# An antibody Fv against a bacterial clan AA aspartic protease

The binder covers a surface of this protease made mostly of strands, combining exposed backbone with hydrophobic side chains and bordered by an acidic loop and a short stretch of helix. All structures and outcomes here are model predictions, and experiments might show different effects on binding.

Target: MQGIIDKNLVPKIQGVFVVGRKNWIPLDTVLDTGFNDEFCLPRKYFDECDLRFVGTDKYVLANGATVTEAIYLGTIVIDNTLLTALVSLTDDHKALIGTRLLDGKIATLDFKTYEVIVEE

Starting Fv: VH: QVQLVQSGAEVKKPGASVKVSCKASGYTFTGHLINWVRQAPGQGLEWMGWILPSRGRTNYAQKVQGRVTMTADTSTSTAYMDLRSLRSDDTAVYYCARIDGFDTSGTIPLIDVWGQGTTVTVSS VL: DIVMTQTPLSLSVTPGQPASISCKSSQSLDFEGGHIILYWYLQKPGQPPQLLIYEASKRYSGVPDRFSGSGSGTDFTLKISRVEAEDVGIYYCMQLLQTPYTFGQGTKVEIK

Predicted structure:
């Protein structure tokens, strides 16, 4: 995976899609080390995708609050590779890549060159 | 034809570990959850957890949290359930089961395919 | 955890007569879009469970029309209009709304 750190110092991954029924949908995607699952999708894309409900899960947020959210199976594209992933939904416009997609990899956030690189 | 074939029966002593295998065929192994469900003799069904094989994401029932490890080998399309520190009340038939089918709307998960079951007996 | 409570736990039925099994959940099983995340399974002797009913009322493929399900929220019913010898076994309700996934205690159906 490759990307940039934007002007607001947000690390982003380029070339990320969710597989929709008609096409691949490009996503404005944040690399979020505070998100401890796989992928979070903006809710506005839900009706365009064949997401398959698999139950609810509980998260503890940074402020200690507990949130219960529906979890789905979906297909995302990273580096032109299709990946089956666990997907939660957000009302935000940005997608998230969580730490469960980084497990076993080396993620480099370079705040001098403003580059993001995730390597095997 | 979708099929889940489990490893054979096991007899174990208290304090030992058991690893049950579940070999999948007839579908895309990495695209579906595998659940593990057990049934003690003469008792009901108890969910133990699930795994998504693609990256090994798991969800464990609290009762077995800390004693169970679920893994998957995508090269052999085989899921594993490893239960440690066995007690006599772990004596049960252990099933693997897939979430696969959805209704025509594609929205509602089904557990429609089950393995044949693996009997684990824990006795001194 | 969602607790699933079945009644009765045992049922002895004359062949050809109806049977009815109740399942109550400790919280609503209603989900978005009007879905109900409630299932009925039959476990015949020496076999793994087999799916009968999903979404409380929809028959799974190949299930005879003598099986019907009803209910919403927290109260659910499975009915067998005419019990046959092949219907002997233990019936379970189950929910997939929230982990841990939970089953009712089971209802053993026998022929008199």
């Amino acid at each position: 995976m490759q990307g940039i750190i934007d002007k607001n110092l947000v690390p982003k991954i380029q070339g990320v899609f969710v597989v929709g029924r008609k096409n691949w949908i490009p996503l404005d995607t944040v690399l979020d080390t505070g998100f401890n699952d796989e992928f979070c999708l903006p809710r506005k894309y839900f009706d365009e995708c064949d997401l398959r409900f698999v139950g609810t899960d509980k998260y503890v947020l940074a402020n200690g609050a507990t949130v219960t959210e529906a979890i789905y199976l979906g297909t995302i594209v990273i580096d032109n590779t299709l990946l089956t992933a666990l997907v939660s939904l957000t009302d935000d416009h940005k997608a998230l890549i969580g730490t469960r997609l980084l497990d076993g990899k080396i993620a480099t956030l370079d705040f001098k060159t403003y580059e993001v690189i995730v390597e095997e | 034809q979708v099929q889940l074939v489990q490893s054979g029966a096991e007899v174990k002593k208290p304090g030992a570990s058991v690893k049950v295998s579940c070999k999948a065929s007839g579908y895309t192994f990495t695209g579906h959850l595998i659940n593990w469900v057990r049934q003690a003799p003469g008792q009901g069904l108890e969910w133990m957890g699930w795994i998504l094989p693609s990256r090994g994401r798991t969800n464990y029932a609290q009762k077995v949290q800390g004693r169970v490890t679920m893994t998957a080998d995508t090269s052999t399309s085989t899921a594993y359930m490893d239960l440690r520190s066995l007690r006599s009340d772990d004596t049960a038939v252990y099933y693997c089961a897939r979430i696969d089918g959805f209704d025509t709307s594609g929205t509602i998960p089904l557990i429609d395919v089950w393995g044949q079951g693996t009997t684990v007996t824990v006795s001194s | 955890d969602i607790v699933m409570t079945q009644t009765p736990l045992s049922l002895s039925v004359t062949p050809g007569q109806p049977a009815s099994i109740s399942c109550k959940s400790s919280q609503s099983l209603d989900f978005e879009g009007g879905h109900i995340i409630l299932y009925w399974y039959l476990q015949k002797p020496g076999q793994p469970p087999q799916l009968l009913i999903y979404e409380a009322s929809k028959r799974y493929s190949g299930v005879p029309d003598r099986f019907s399900g009803s209910g919403s929220g927290t109260d659910f019913t499975l009915k067998i209009s005419r019990v046959e010898a092949e219907d002997v076994g233990i019936y379970y309700c189950m929910q997939l709304l929230q982990t841990p996934y939970t089953f009712g205690q089971g209802t053993k159906v026998e022929i008199k």

Numbering runs sequentially along each chain, without an antibody numbering scheme. Each design makes one mutation in the baseline, the best design up to that point.

## The CDR-H2 patch and its neighbours

The first design is heavy-chain R55->N. The arginine forms a salt bridge with target E38, hydrogen-bonds to the T84 backbone and lies against L101. The mutation is predicted to weaken binding greatly. The complex cannot be modelled reliably, but a short polar amide plausibly replaces neither the arginine's reach nor its nonpolar stem.

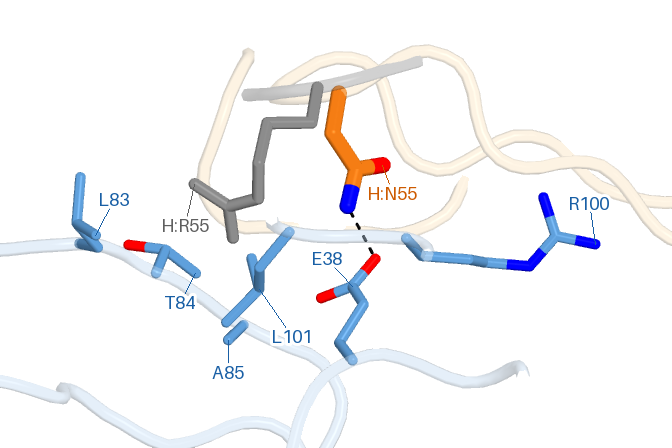
Heavy-chain R55->N near target E38, T84 and L101, with the old side chain gray, the new one orange and target residues blue. Dashes in these pictures mark polar contacts in a single prediction; the text counts only contacts that most of the models share.

Heavy-chain T30->L changes a CDR-H1 residue that only grazes target T84. It would seem to leave predicted affinity lower. No dependable binding geometry emerges, and so slight an original contact does not explain the loss.

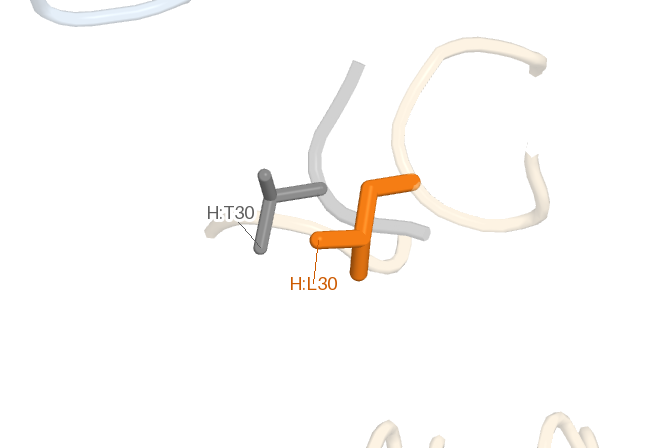
Heavy-chain T30->L, with no target residue close enough to draw.

Light-chain Y101->E replaces a CDR-L3 tyrosine that hydrogen-bonds to the backbone of target V54. Against the baseline, modelled binding is far weaker. The binder's placement becomes uncertain; glutamate probably cannot donate the same bond, and its charge would be costly to bury.

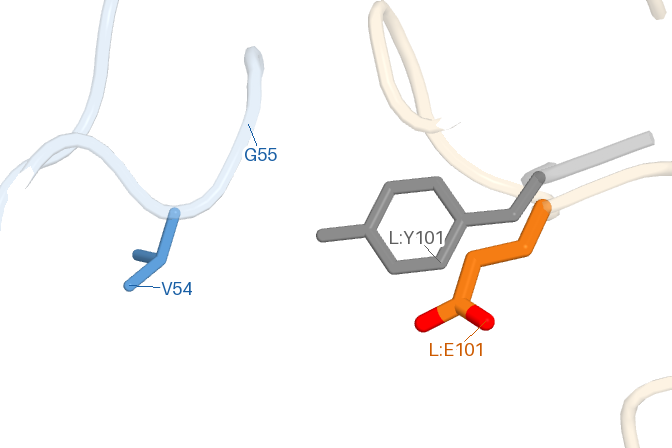
Light-chain Y101->E beside target V54 and G55.

Heavy-chain W50->L shrinks a side chain resting on target L86. The predicted effect is a large drop in binding. There is no trustworthy pose to inspect, but the broad indole may fill space that leucine cannot.

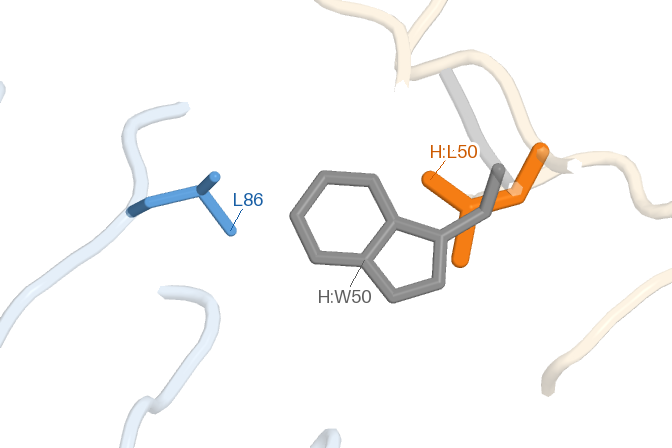
Heavy-chain W50->L beside target L86.

Heavy-chain R55->L again replaces the arginine touching target E38, T84 and L101. Computed affinity comes out higher, and this design becomes the baseline. Leucine nestles among target E38, L83, A85 and L101. Heavy-chain L52 and S54 gain packing against T84, and heavy-chain R57 picks up the salt bridge to E38. The site appears to suit a nonpolar side chain, with a neighbour able to pair with the acid.

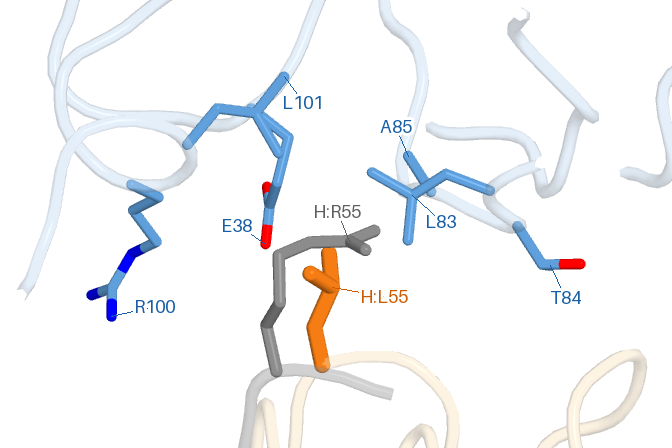
Heavy-chain R55->L among target E38, L83, A85 and L101.

Heavy-chain L55->M alters that new contact with target E38, L83, A85 and L101. Relative to the baseline, predicted binding is equivalent, and leucine stays. Methionine touches the same residues, suggesting that hydrophobic character matters more than exact shape.

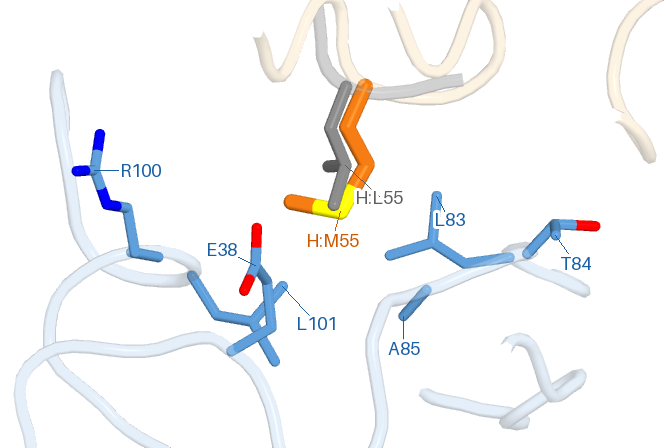
Heavy-chain L55->M among target E38, L83, A85 and L101.

## Around target F53 and the acidic loop

Light-chain F31->I removes a CDR-L1 ring lying against target F53 and A70. The mutation is expected to weaken binding sharply. Isoleucine keeps the F53 contact but loses A70, and its branching near the backbone may fit poorly here.

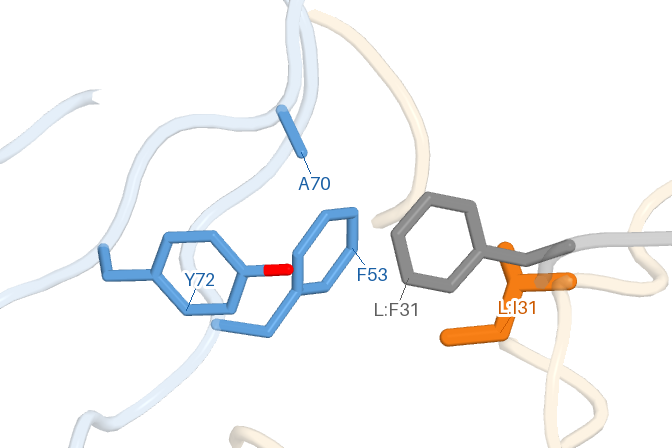
Light-chain F31->I near target F53, A70 and Y72.

Heavy-chain T107->F changes a CDR-H3 residue whose backbone hydrogen-bonds to that of target F53. It seems to leave predicted affinity about where it was, so threonine is kept. The backbone bond survives and the ring meets target F46, F53 and Y72. These added contacts do not explain the lack of gain.

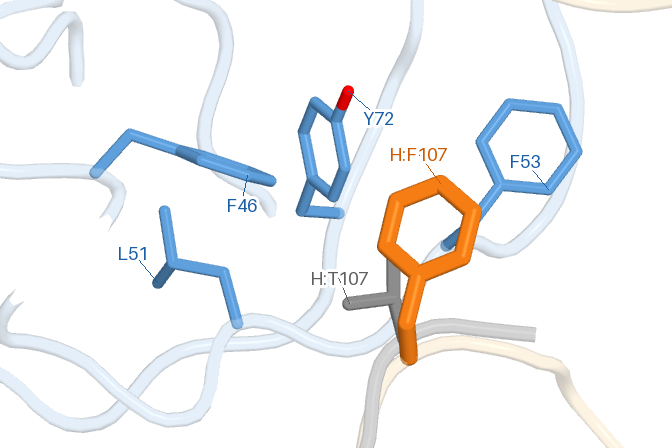
Heavy-chain T107->F near target F46, F53 and Y72.

Heavy-chain L55->V shortens the side chain touching target E38, L83, A85 and L101. Modelled binding roughly matches the baseline, which stands. Valine reaches only L83, so a nonpolar residue here apparently need not fill the whole site.

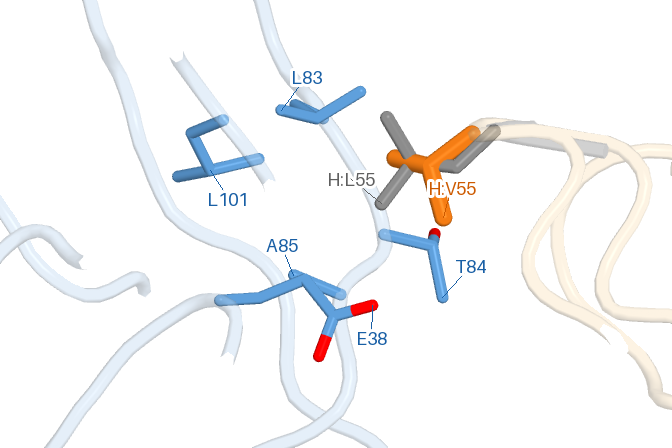
Heavy-chain L55->V near target L83, A85 and L101.

Heavy-chain R57->N replaces an arginine that forms salt bridges with target D37 and E38 and leans on E38, L86 and the like-charged R100. The predicted effect is weaker binding. Asparagine keeps only a hydrogen bond to E38, perhaps too little to repay partly burying its amide.

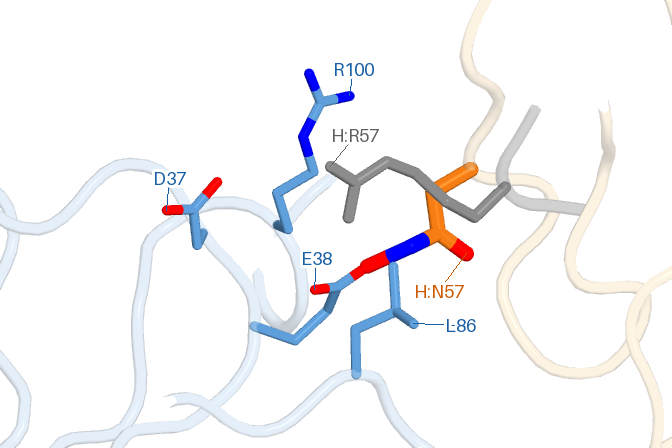
Heavy-chain R57->N near target D37, E38, L86 and R100.

## The light-chain loops along the target strand

Light-chain T99->H changes a CDR-L3 residue that just brushes target T56. Computed affinity ends up higher, making this the new baseline. Histidine hydrogen-bonds to the backbone of target V54 and T56 and to D57, lies against G55, and pairs its own backbone with T56. Heavy-chain G31 gains a backbone hydrogen bond to target R52, while light-chain I37 loses contact with F53. A flat, polar ring probably suits the strand that glycine leaves exposed.

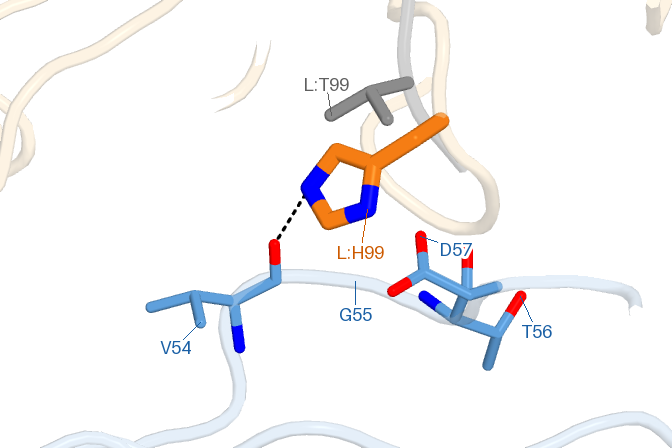
Light-chain T99->H along target V54, G55, T56 and D57.

Light-chain F31->M replaces the ring against target F53 and A70. Compared with the baseline, predicted binding is much the same, and phenylalanine remains. Like isoleucine, methionine touches only F53, so losing A70 cannot alone explain the earlier drop. A flexible chain may fit better, though the baseline has also changed.

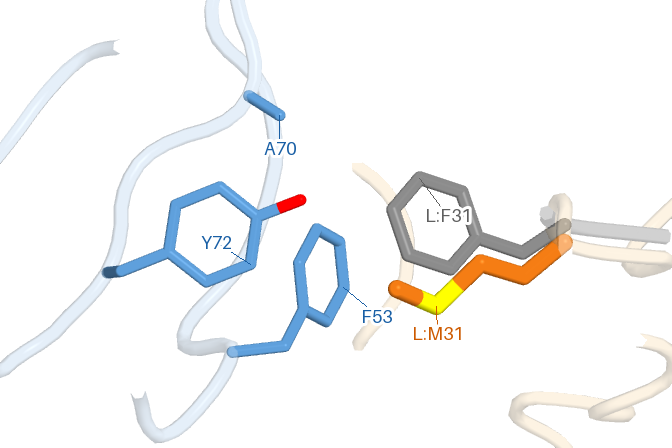
Light-chain F31->M near target F53, A70 and Y72.

Light-chain Q98->L alters a residue resting against target K58. The mutation is expected to leave binding essentially as is, and is not carried forward. Leucine touches both K58 and T56, but this polar edge seems to offer little reward for hydrophobicity.

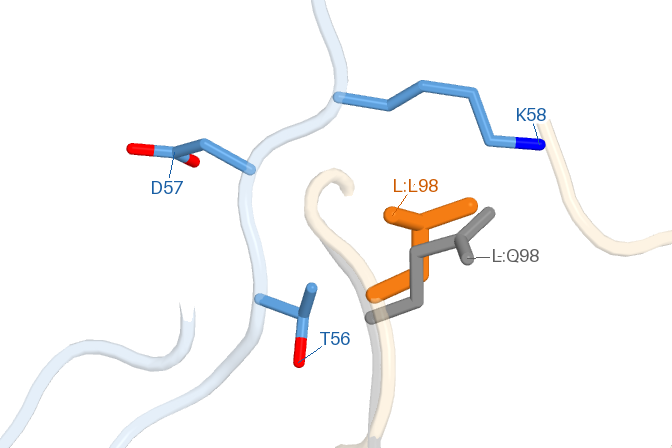
Light-chain Q98->L near target T56, D57 and K58.

## Polar contacts on both chains

Heavy-chain S54->F replaces a serine that sits against target T84 and hydrogen-bonds to its backbone. Predicted affinity comes out lower. The ring touches target L83 instead, while heavy-chain L55 loses L101 and heavy-chain G31 loses its bond to R52. The bulk probably shifts the loop, on top of removing the hydroxyl.

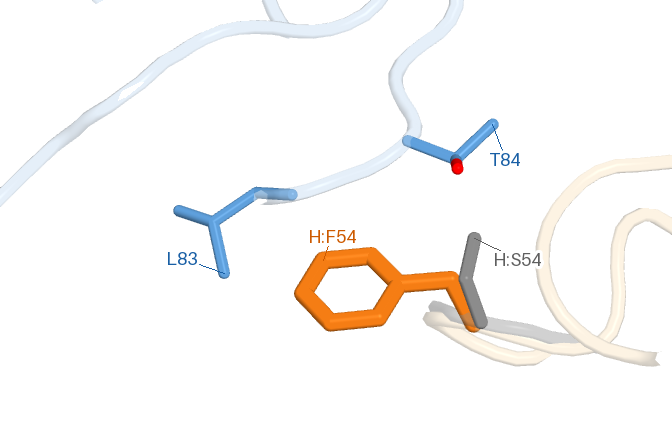
Heavy-chain S54->F beside target L83 and T84.

Light-chain Y101->V removes the tyrosine's hydrogen bond to the target V54 backbone. Against the baseline, modelled binding is weaker. Valine makes no lasting target contact, and the backbone bond to target R52 passes from heavy-chain G31 to G106. Together with the glutamate result, this suggests that tyrosine's reach and hydroxyl are useful.

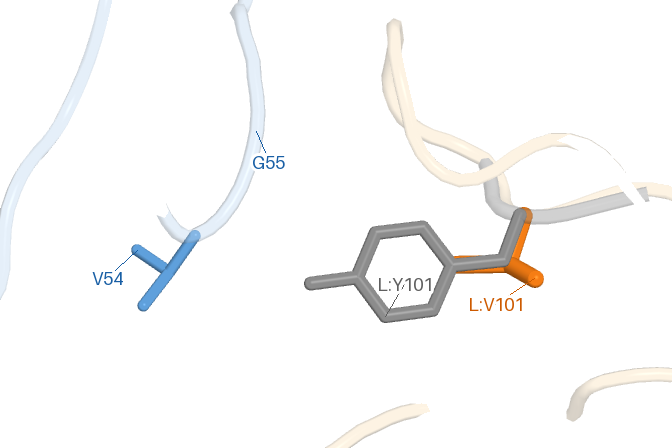
Light-chain Y101->V beside target V54 and G55.

Light-chain H99->S replaces the histidine engaging target V54 through D57. The predicted effect is a large loss of binding. Serine only skims T56. Light-chain I37 regains target F53, but light-chain Q98 loses K58 and heavy-chain G31 loses R52. Like threonine, serine seems too short to support the hydrogen-bond network.

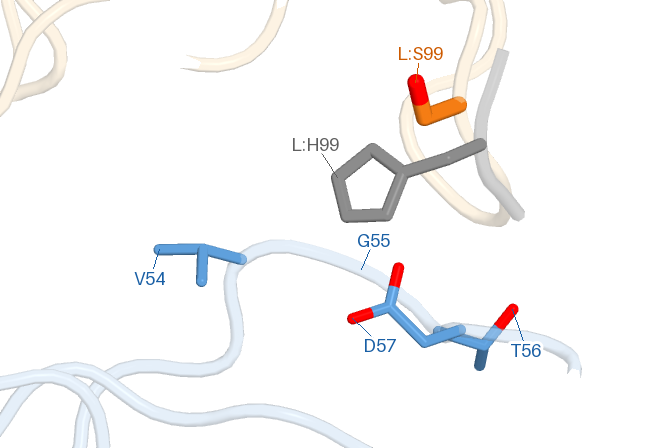
Light-chain H99->S along target V54, G55, T56 and D57.

Heavy-chain R57->G removes the side chain that bridges to target D37 and E38 and touches L86 and R100. It appears to leave computed affinity about level, so arginine is retained. The glycine backbone hydrogen-bonds to E38. Heavy-chain N59 gains a bond to target D57 and light-chain H99 settles against T56, while heavy-chain L55 loses L83. The salt bridges thus look dispensable. Glycine may allow adjustments that asparagine does not, although the two start from different baselines.

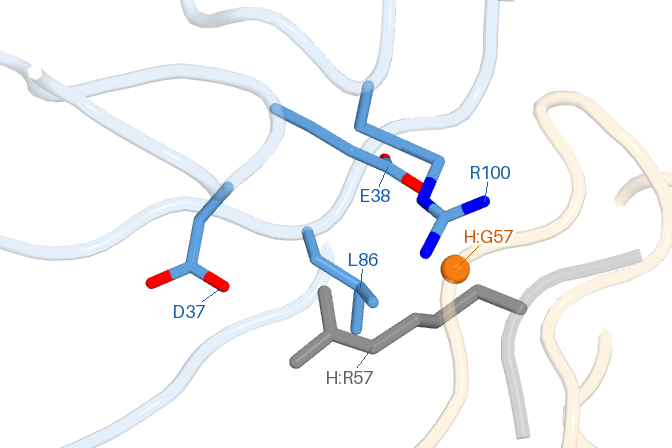
Heavy-chain R57->G near target D37, E38, L86 and R100.

## What the target surface favors

The best design carries heavy-chain R55->L and light-chain T99->H. Its predicted binding is far better than that of the starting Fv, with moderate confidence in the modelled interface.

Best design: VH: QVQLVQSGAEVKKPGASVKVSCKASGYTFTGHLINWVRQAPGQGLEWMGWILPSLGRTNYAQKVQGRVTMTADTSTSTAYMDLRSLRSDDTAVYYCARIDGFDTSGTIPLIDVWGQGTTVTVSS VL: DIVMTQTPLSLSVTPGQPASISCKSSQSLDFEGGHIILYWYLQKPGQPPQLLIYEASKRYSGVPDRFSGSGSGTDFTLKISRVEAEDVGIYYCMQLLQHPYTFGQGTKVEIK

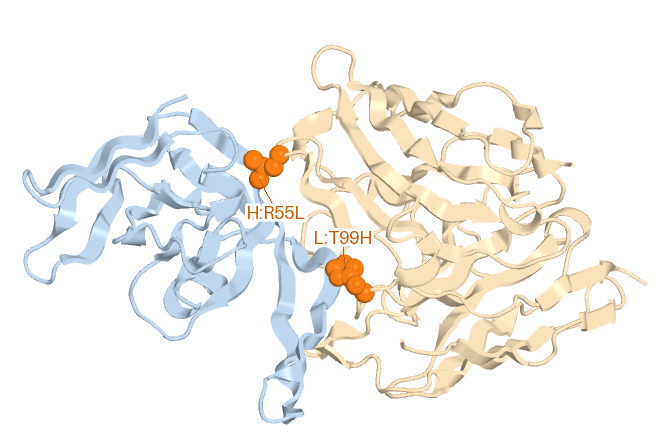
The whole final complex, with the target pale blue, the binder pale orange and side chains that differ from the start as orange spheres.

Along the target strand from V54 to D57, the predictions favor side chains long enough to hydrogen-bond to exposed backbone: histidine at light-chain 99 and tyrosine at light-chain 101. Target F53 is best met by phenylalanine or methionine at light-chain 31.

On the patch formed by target L83 to L86 and L101, they favor tryptophan at heavy-chain 50, a small serine at 54, and a nonpolar residue at 55, where leucine, methionine and valine perform alike. Heavy-chain 57 accepts arginine or glycine beside the acidic loop.

The predictions argue against asparagine at heavy-chain 55 or 57, leucine at heavy-chain 30 or 50, and phenylalanine at heavy-chain 54. They also disfavor isoleucine at light-chain 31, serine at light-chain 99, and glutamate or valine at light-chain 101. Extra hydrophobic contact at heavy-chain 107 or light-chain 98 brings no predicted benefit.